User: The target is the ferritin-like metal-binding protein YciE from Rhodobacterales.

Target sequence: MKTTEDIFLAWLRDAHAAEKQALSLLSTQVEHLVHYSELRARIDQHIAETEEQVRALDGLLESYDTDSSAIKDVTGRMMAFAQGIGGAGAVDEVVKGSIFSYAFEQMEIASYKALIAVARRLNDPRAVEVLEAILRQEEAMAQWLAENLEAVTNEYLLRNESGEEAKR

Starting binder sequence: SPYSDMVRRNVLMVLELMLMLFDDELPDEVKEAVEELKEAIEDGKSNEEVIEKMIEVIEEIEKNGLPQLKGIVFMLKILIRRLSH

A model of the two together, with the target as the first chain:
């Protein structure tokens, strides 16, 4: 029978893995941007936030001192499976890339809300505080993308109508 | 479970994103796999059955040489991992 702590650790490991992979996504995205300096700057900020999030998640995992060969075995197979996608920046059009990023952030938000609920059930206020800080960063990134999508789209259309490079 | 239901809603969101961004680039085989996955979710099939259908979507994408869908495949792989718990 899985305990609440077992569930928390499994989902926490999933979040940690997703954030490490998201660094590759964000780095590839920022490298493609040429003409969208505000978007590039916000992605640079979020890369730094995501690096901090990985460290915070490492700290939570260490505090629970978990090492399970069953969990490692499943994680190892899923990590090998995930590693085959390499650089998740295949969306090279800036408007489509922004929409993709917004959807990814919403998926992260849902995951952290679930994690926070489990942390509260465990009566672990330190874990709640750490996860809520991460959640606020993900919400801020999603909000920024939503607020700036019109400007990015307008710049794309202006550049395309002028015969200039618009995708990046 | 509420967690599994949340992950399934995220799967549906990713499928809608795929259709919104790439509809005119999707071969019929990929669209058929997507519909089968949607049906499995709608029918309340087990997590194992839903994961099998998600893998089939990924396999059809890769078989048809669709590198523009690498981001979609990335998101589906994350969700498979989450449904496995």
């Amino acid at each position: 029978m899985k305990t609440t702590e077992d569930i928390f650790l499994a989902w926490l490991r999933d979040a940690h893995a997703a954030e490490k992979q998201a660094l590759s996504l964000l780095s590839t995205q920022v490298e493609h941007l040429v003409h969208y300096s505000e978007l590039r700057a916000r992605i640079d900020q979020h890369i730094a936030e995501t690096e901090e999030q990985v460290r915070a998640l490492d700290g939570l995992l260490e505090s629970y001192d978990t090492d399970s060969s069953a969990i490692k075995d499943v994680t190892g197979r899923m990590m090998a499976f995930a590693q085959g996608i390499g650089g998740a920046g295949a969306v090279d059009e800036v408007v489509k890339g922004s929409i993709f990023s917004y959807a990814f952030e919403q998926m992260e938000i849902a995951s952290y809300k679930a994690l926070i609920a489990v942390a509260r059930r465990l009566n672990d206020p330190r874990a709640v505080e750490v996860l809520e800080a991460i959640l606020r960063q993900e919400e801020a990134m999603a909000q920024w993308l939503a607020e700036n999508l019109e400007a990015v789209t307008n710049e794309y259309l202006l550049r395309n109508e002028s015969g200039e490079e618009a995708k990046r | 479970s509420p967690y599994s239901d949340m992950v399934r809603r995220n799967v549906l969101m990713v499928l809608e994103l795929m259709l919104m961004l790439f509809d005119d680039e999707l071969p019929d085989e990929v669209k058929e796999a997507v519909e089968e996955l949607k049906e499995a979710i709608e029918d309340g099939k087990s997590n194992e059955e839903v994961i099998e259908k998600m893998i089939e979507v990924i396999e059809e994408i890769e078989k048809n040489g669709l590198p523009q869908l690498k981001g979609i495949v990335f998101m589906l792989k994350i969700l498979i991992r989450r449904l496995s718990h």

All structures and shifts in binding here are predictions, not measurements.

What happens in the first trial, changing the binder's phenylalanine 74 to tyrosine?

Expert: Phe74, on the binder's fourth helix, rests against the target's Gln21, Ala88 and Phe104. With tyrosine, predicted affinity is much lower, and no reliable binding arrangement emerges. The added hydroxyl probably lacks room or a hydrogen-bonding partner.

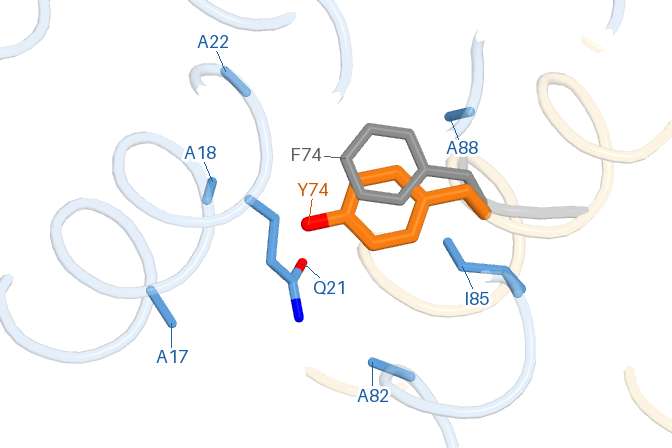
Phenylalanine 74 to tyrosine, overlaid on the earlier pose near target Ala18, Gln21 and Ala88, with the old side chain gray, the new orange and target residues blue. The close-ups each come from a single predicted structure, whose polar contacts are dashed; the description keeps to bonds found in a majority of the models.

User: What about asparagine 10 to methionine?

Expert: Asn10, on the binder's first helix, touches target Met107. Predicted affinity is lower, and the binder's placement becomes uncertain. This position may prefer a polar side chain, despite its greasy neighbour.

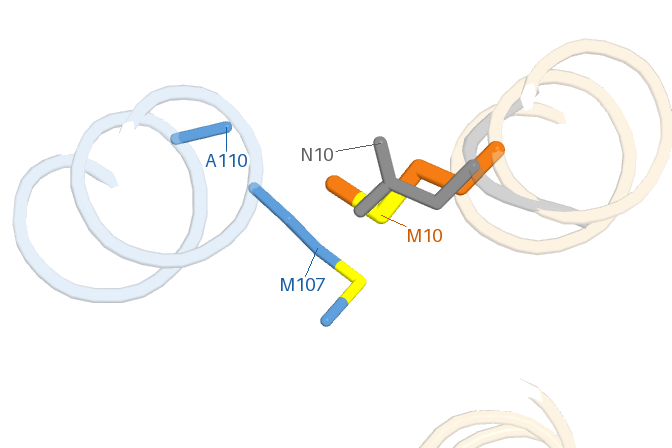
Asparagine 10 to methionine, beside target Met107 and Ala110.

User: And phenylalanine 22 to methionine with isoleucine 78 to tyrosine?

Expert: Binder Phe22 meets target Val91, while Ile78, on the fourth helix, meets target Ala18 and Met107. The pair gives lower predicted affinity and no dependable pose. Tyrosine may be too bulky against Ala18, but either change could be responsible.

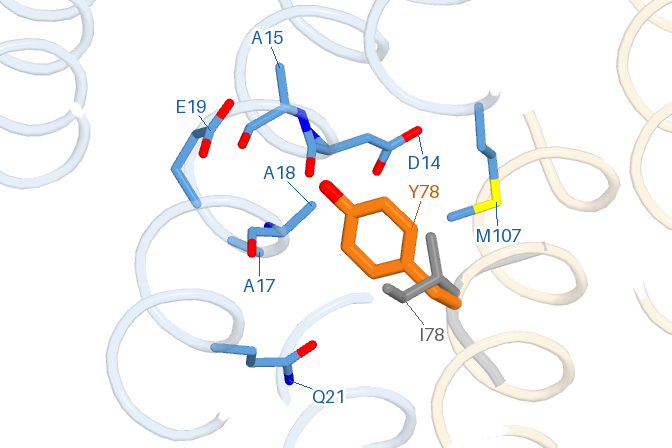
Isoleucine 78 to tyrosine, overlaid on the earlier pose near target Asp14, Ala18 and Met107.

User: How does isoleucine 78 to glutamine fare alone?

Expert: This replaces the same contact with target Ala18 and Met107. Predicted affinity comes out lower, with no trustworthy arrangement. Burying an amide on this hydrophobic patch probably costs favorable interactions with water.

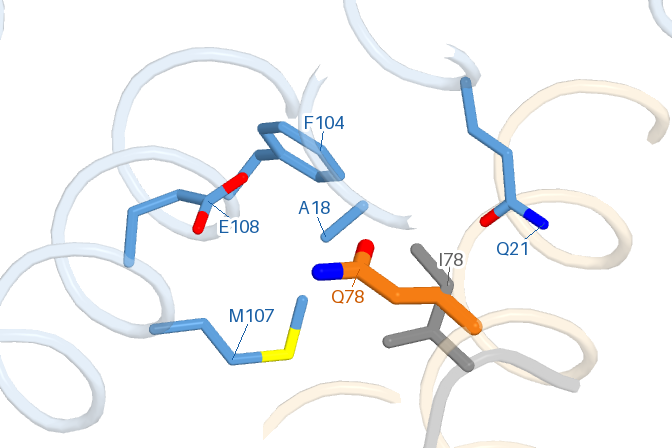
Isoleucine 78 to glutamine, near target Ala18, Phe104 and Met107.

User: What of methionine 6 to alanine, arginine 81 to glutamine and arginine 82 to glutamine together?

Expert: Binder Met6 touches target Ala110. Both arginines lie against target Asp14, with Arg81 forming a salt bridge to it and Arg82 hydrogen-bonding to target Ser111. Predicted affinity is far lower, and the pose is unresolved. Removing positive charge beside Asp14 is a plausible cause, though the lost methionine could matter too.

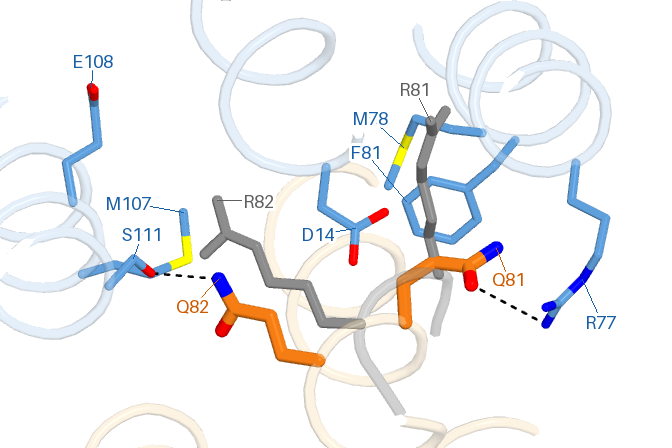
Arginine 81 to glutamine and arginine 82 to glutamine, near target Asp14 and Ser111.

User: How about asparagine 10 to glutamine, phenylalanine 22 to tyrosine and glycine 71 to tyrosine?

Expert: Binder Asn10 touches target Met107, Phe22 touches Val91, and Gly71, early in the fourth helix, only grazes Phe100. Predicted affinity is higher, making this the running best.

Gln10 keeps its contact, Tyr22 lies on target Lys96 and Phe100, and Tyr71 covers target Leu25 and Phe100. Binder Met13 shifts from target Ala103 to Met107, and binder Leu21 reaches Ile99. Filling the space beside glycine with a ring may help, but the three changes share the credit.

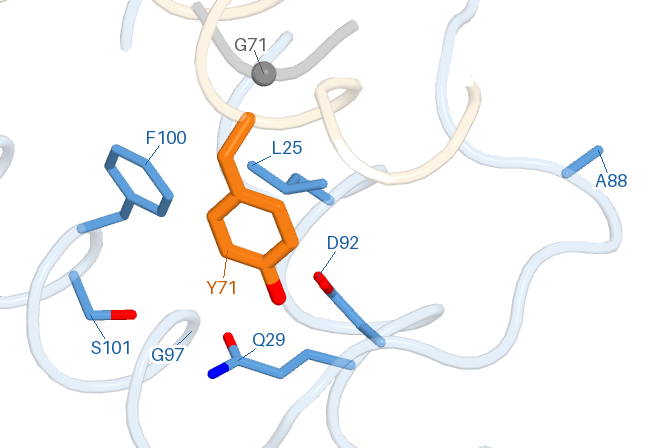
Glycine 71 to tyrosine, near target Leu25, Phe100 and Ser101.

User: What does glutamine 68 to leucine do?

Expert: Gln68 sits in a binder loop with no lasting target contact. Leucine leaves predicted affinity lower and the placement doubtful. The contacts offer no explanation, though an exposed loop may prefer a polar residue.

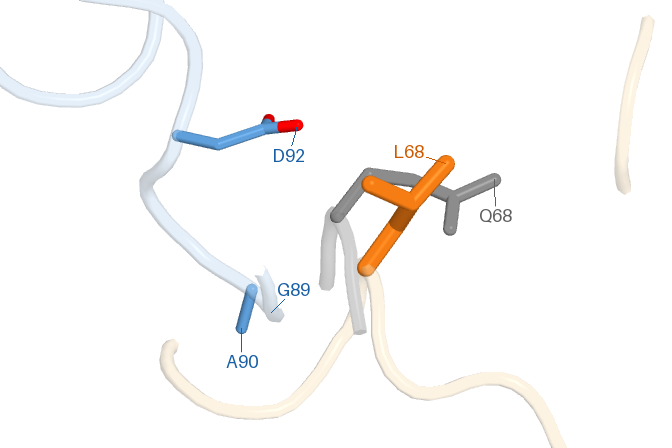
Glutamine 68 to leucine, near target Gly89, Ala90 and Asp92.

User: And glutamine 10 to glutamate?

Expert: Binder Gln10 rests on target Met107. Predicted affinity is essentially unchanged, so the running best keeps glutamine. Glutamate makes the same contact, suggesting that a similarly shaped polar side chain serves with or without charge.

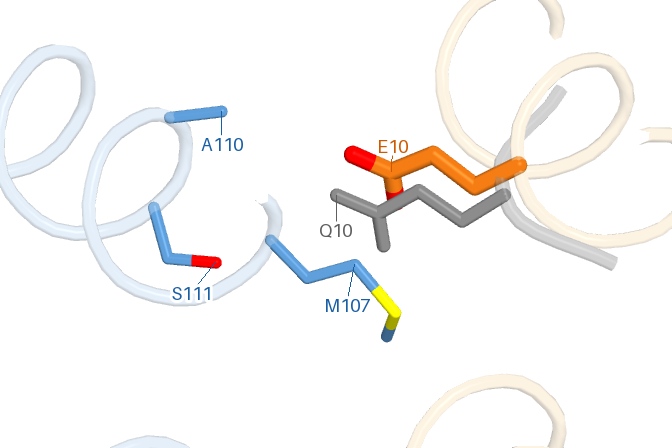
Glutamine 10 to glutamate, beside target Met107, Ala110 and Ser111.

User: What about leucine 21 to phenylalanine?

Expert: Leu21, on the binder's first helix, touches target Ile99 and Phe100 and makes a backbone hydrogen bond to Lys96. The change yields higher predicted affinity and joins the running best.

Phe21 lies against all three residues, without that hydrogen bond. Binder Met13, Lys70 and Tyr71 pick up target Ala103, Gly89 and Phe104 respectively, while target Lys96 loses binder Tyr22 and a salt bridge with binder Glu25. The ring's broader hydrophobic surface probably outweighs those losses.

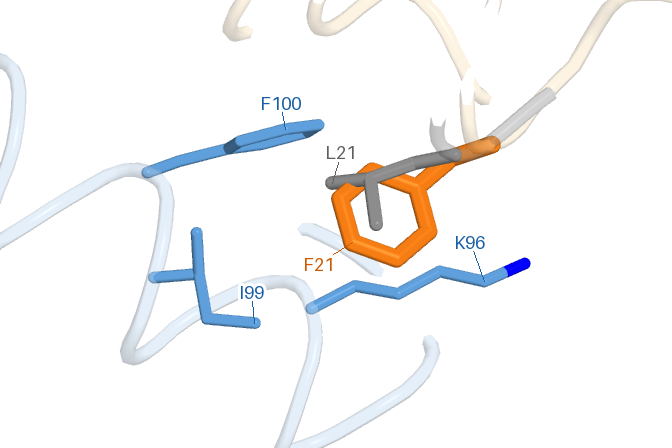
Leucine 21 to phenylalanine, with target Lys96, Ile99 and Phe100.

User: How do glutamate 62 to lysine and serine 84 to glutamate fare together?

Expert: Neither binder residue, on the third and fourth helices respectively, touches the target consistently. Predicted affinity is lower. The replacements make no stable contact either, and binder Lys70 and Tyr71 lose target Gly89 and Phe104. The effect seems indirect, and its source is unclear.

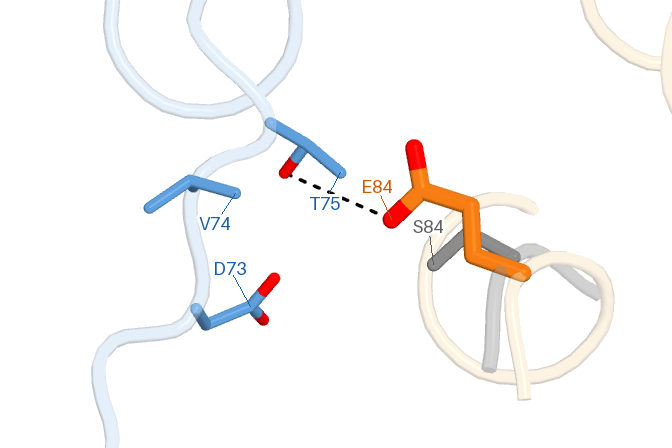
Serine 84 to glutamate, near target Asp73, Val74 and Thr75.

User: What about lysine 77 to glutamate with isoleucine 78 to valine?

Expert: In the running best, binder Lys77 has no persistent contact, and Ile78 touches target Ala18 and Phe104. Together the changes give higher predicted affinity, and both are carried forward.

Glu77 hydrogen-bonds to target Gln21 and lies against Met78, while Val78 keeps Ala18. Binder Lys70 moves from target Gly89 to Ile85. A new polar contact and a smaller neighbour may seat the helix better, though their contributions cannot be separated.

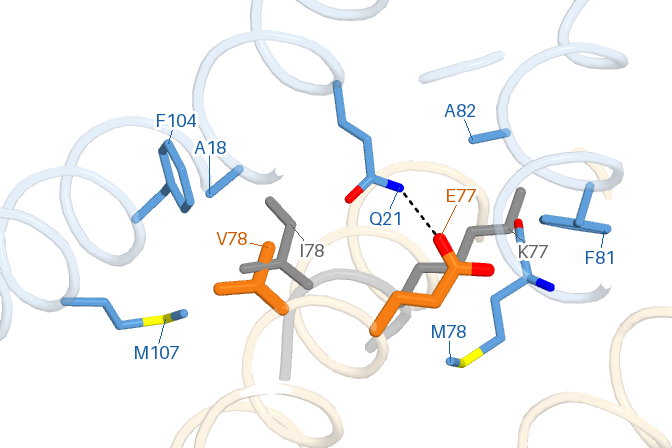
Lysine 77 to glutamate and isoleucine 78 to valine, near target Ala18, Gln21 and Met78.

User: And glutamine 10 to leucine with histidine 85 to tryptophan?

Expert: Binder Gln10 touches target Met107. His85, the binder's terminal residue, rests on target Ala10 and Trp11 and hydrogen-bonds to Asp14. Predicted affinity is much lower, with no credible pose. Tryptophan may be too large to preserve that hydrogen bond, and leucine removes polarity at position 10, so either could be at fault.

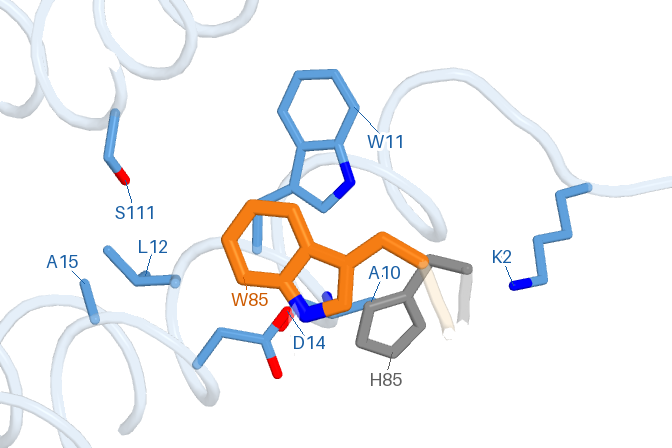
Histidine 85 to tryptophan, overlaid on the earlier pose near target Ala10, Trp11 and Asp14.

User: What happens with valine 78 to leucine?

Expert: Binder Val78 sits against target Ala18. With leucine, predicted affinity is far lower. Leu78 touches Ala18 and adds Met107, but binder Tyr71 loses its packing and hydrogen bond with target Ser101, and binder Met75 loses Phe104. Leucine branches farther from the backbone than valine or isoleucine and may nudge the helix out of place.

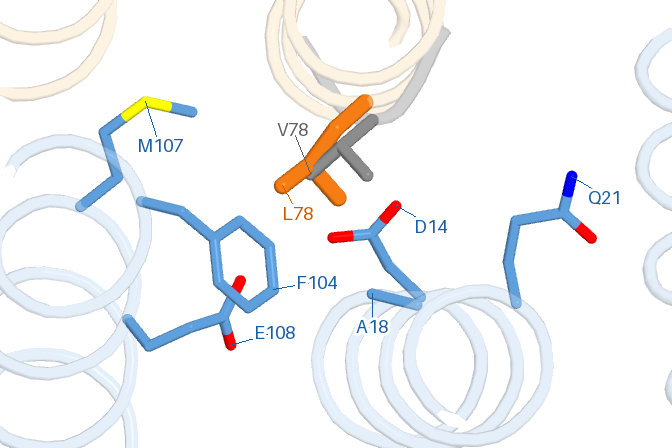
Valine 78 to leucine, near target Ala18, Phe104 and Met107.

User: How about glutamine 10 to methionine?

Expert: Binder Gln10 still leans on target Met107. This trial gives much lower predicted affinity. Met10 keeps the contact and binder Arg82 gains a hydrogen bond to target Ser111, but binder Met13 loses both Ala103 and Met107. Methionine may disturb its neighbour's packing, consistent with the earlier hints that position 10 prefers polarity.

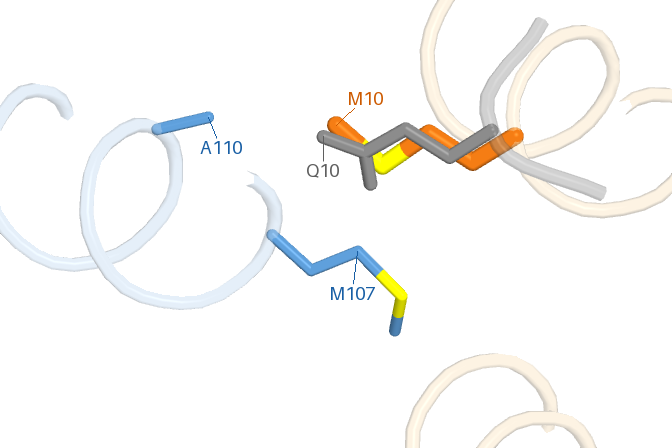
Glutamine 10 to methionine, beside target Met107 and Ala110.

User: And tyrosine 22 to arginine?

Expert: Tyr22, on the binder's first helix, lies against target Lys96 and Phe100. Predicted affinity ends up far lower. Arg22 finds no regular partner, binder Met13 loses target Ala103, and binder Tyr71 loses Ser101. New contacts elsewhere, including a salt bridge from binder Glu62 to target Arg77, do not compensate. Arginine probably gives up ring packing while bringing like charge near Lys96.

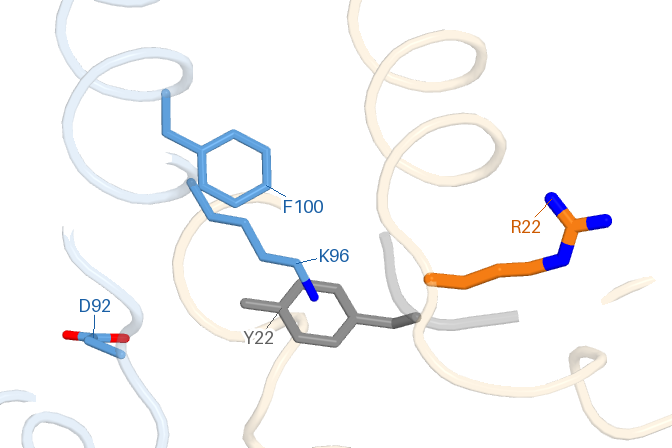
Tyrosine 22 to arginine, near target Asp92, Lys96 and Phe100.

User: What does lysine 70 to glycine do?

Expert: Lys70, near the start of the binder's fourth helix, touches target Ile85 and Ala90. Predicted affinity is higher, and glycine enters the running best.

Gly70 forms a backbone-to-backbone hydrogen bond with target Ala90. Binder Tyr22 gains a hydrogen bond to target Asp92, binder Gln68 touches that same residue, and binder Glu62 pairs with target Arg77, although Tyr71 loses target Val91. Removing the side chain probably lets the target's loop approach the binder's backbone.

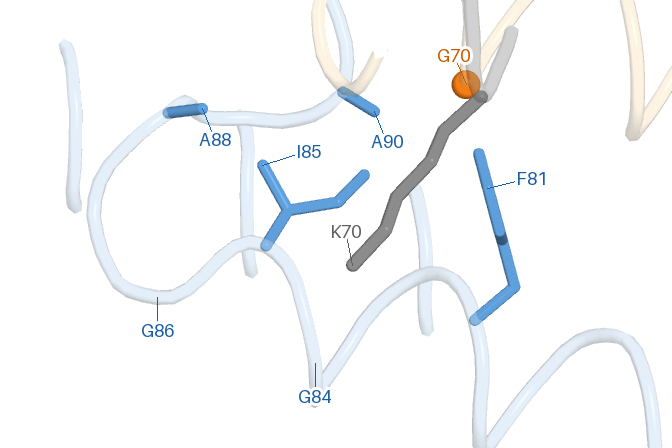
Lysine 70 to glycine, near target Ile85, Ala88 and Ala90.

User: Which design is best overall, and what does this target want?

Expert: The design from that last trial is best, with a confidently modelled interface and much higher predicted affinity than the start. It carries Gln10, Phe21, Tyr22, Gly70, Tyr71, Glu77 and Val78.

Final binder sequence: SPYSDMVRRQVLMVLELMLMFYDDELPDEVKEAVEELKEAIEDGKSNEEVIEKMIEVIEEIEKNGLPQLGYIVFMLEVLIRRLSH

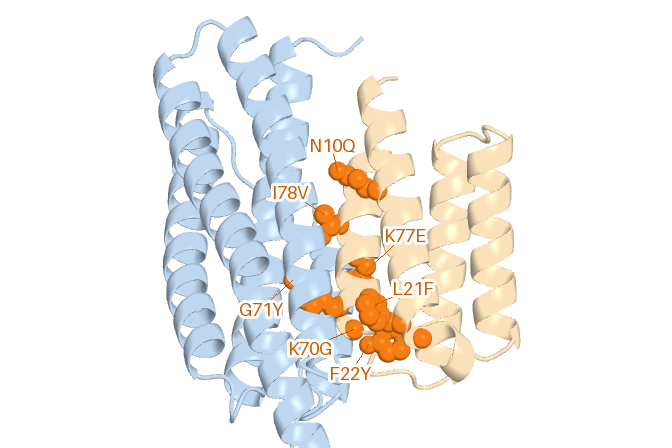
The final complex, with the target pale blue, the binder pale orange and side chains that differ from the start as orange spheres.

The predictions favor hydrophobic coverage of target Phe100, Phe104 and Met107 by the binder's first and fourth helices. That means aromatic rings at binder positions 21, 22, 71 and 74, supported by Met13, Leu17, Met75 and Leu79. Fit appears to matter as much as greasiness, with phenylalanine preferred at 74 and a compact, beta-branched side chain such as valine at 78, facing target Ala18.

Around that core, they favor glycine at binder position 70 beside the target's Ala90 loop, and glutamine or glutamate at 10. In the final model, binder Glu62 and Glu77 pair with target Arg77, while binder Arg81 and His85 meet target Asp14, although none of these is tested alone.

The predictions argue against tyrosine at binder position 74, leucine or glutamine at 78, methionine at 10, arginine at 22 and leucine at 68. Replacing the arginines or histidine near target Asp14 also looks risky, though that evidence comes only from combined changes.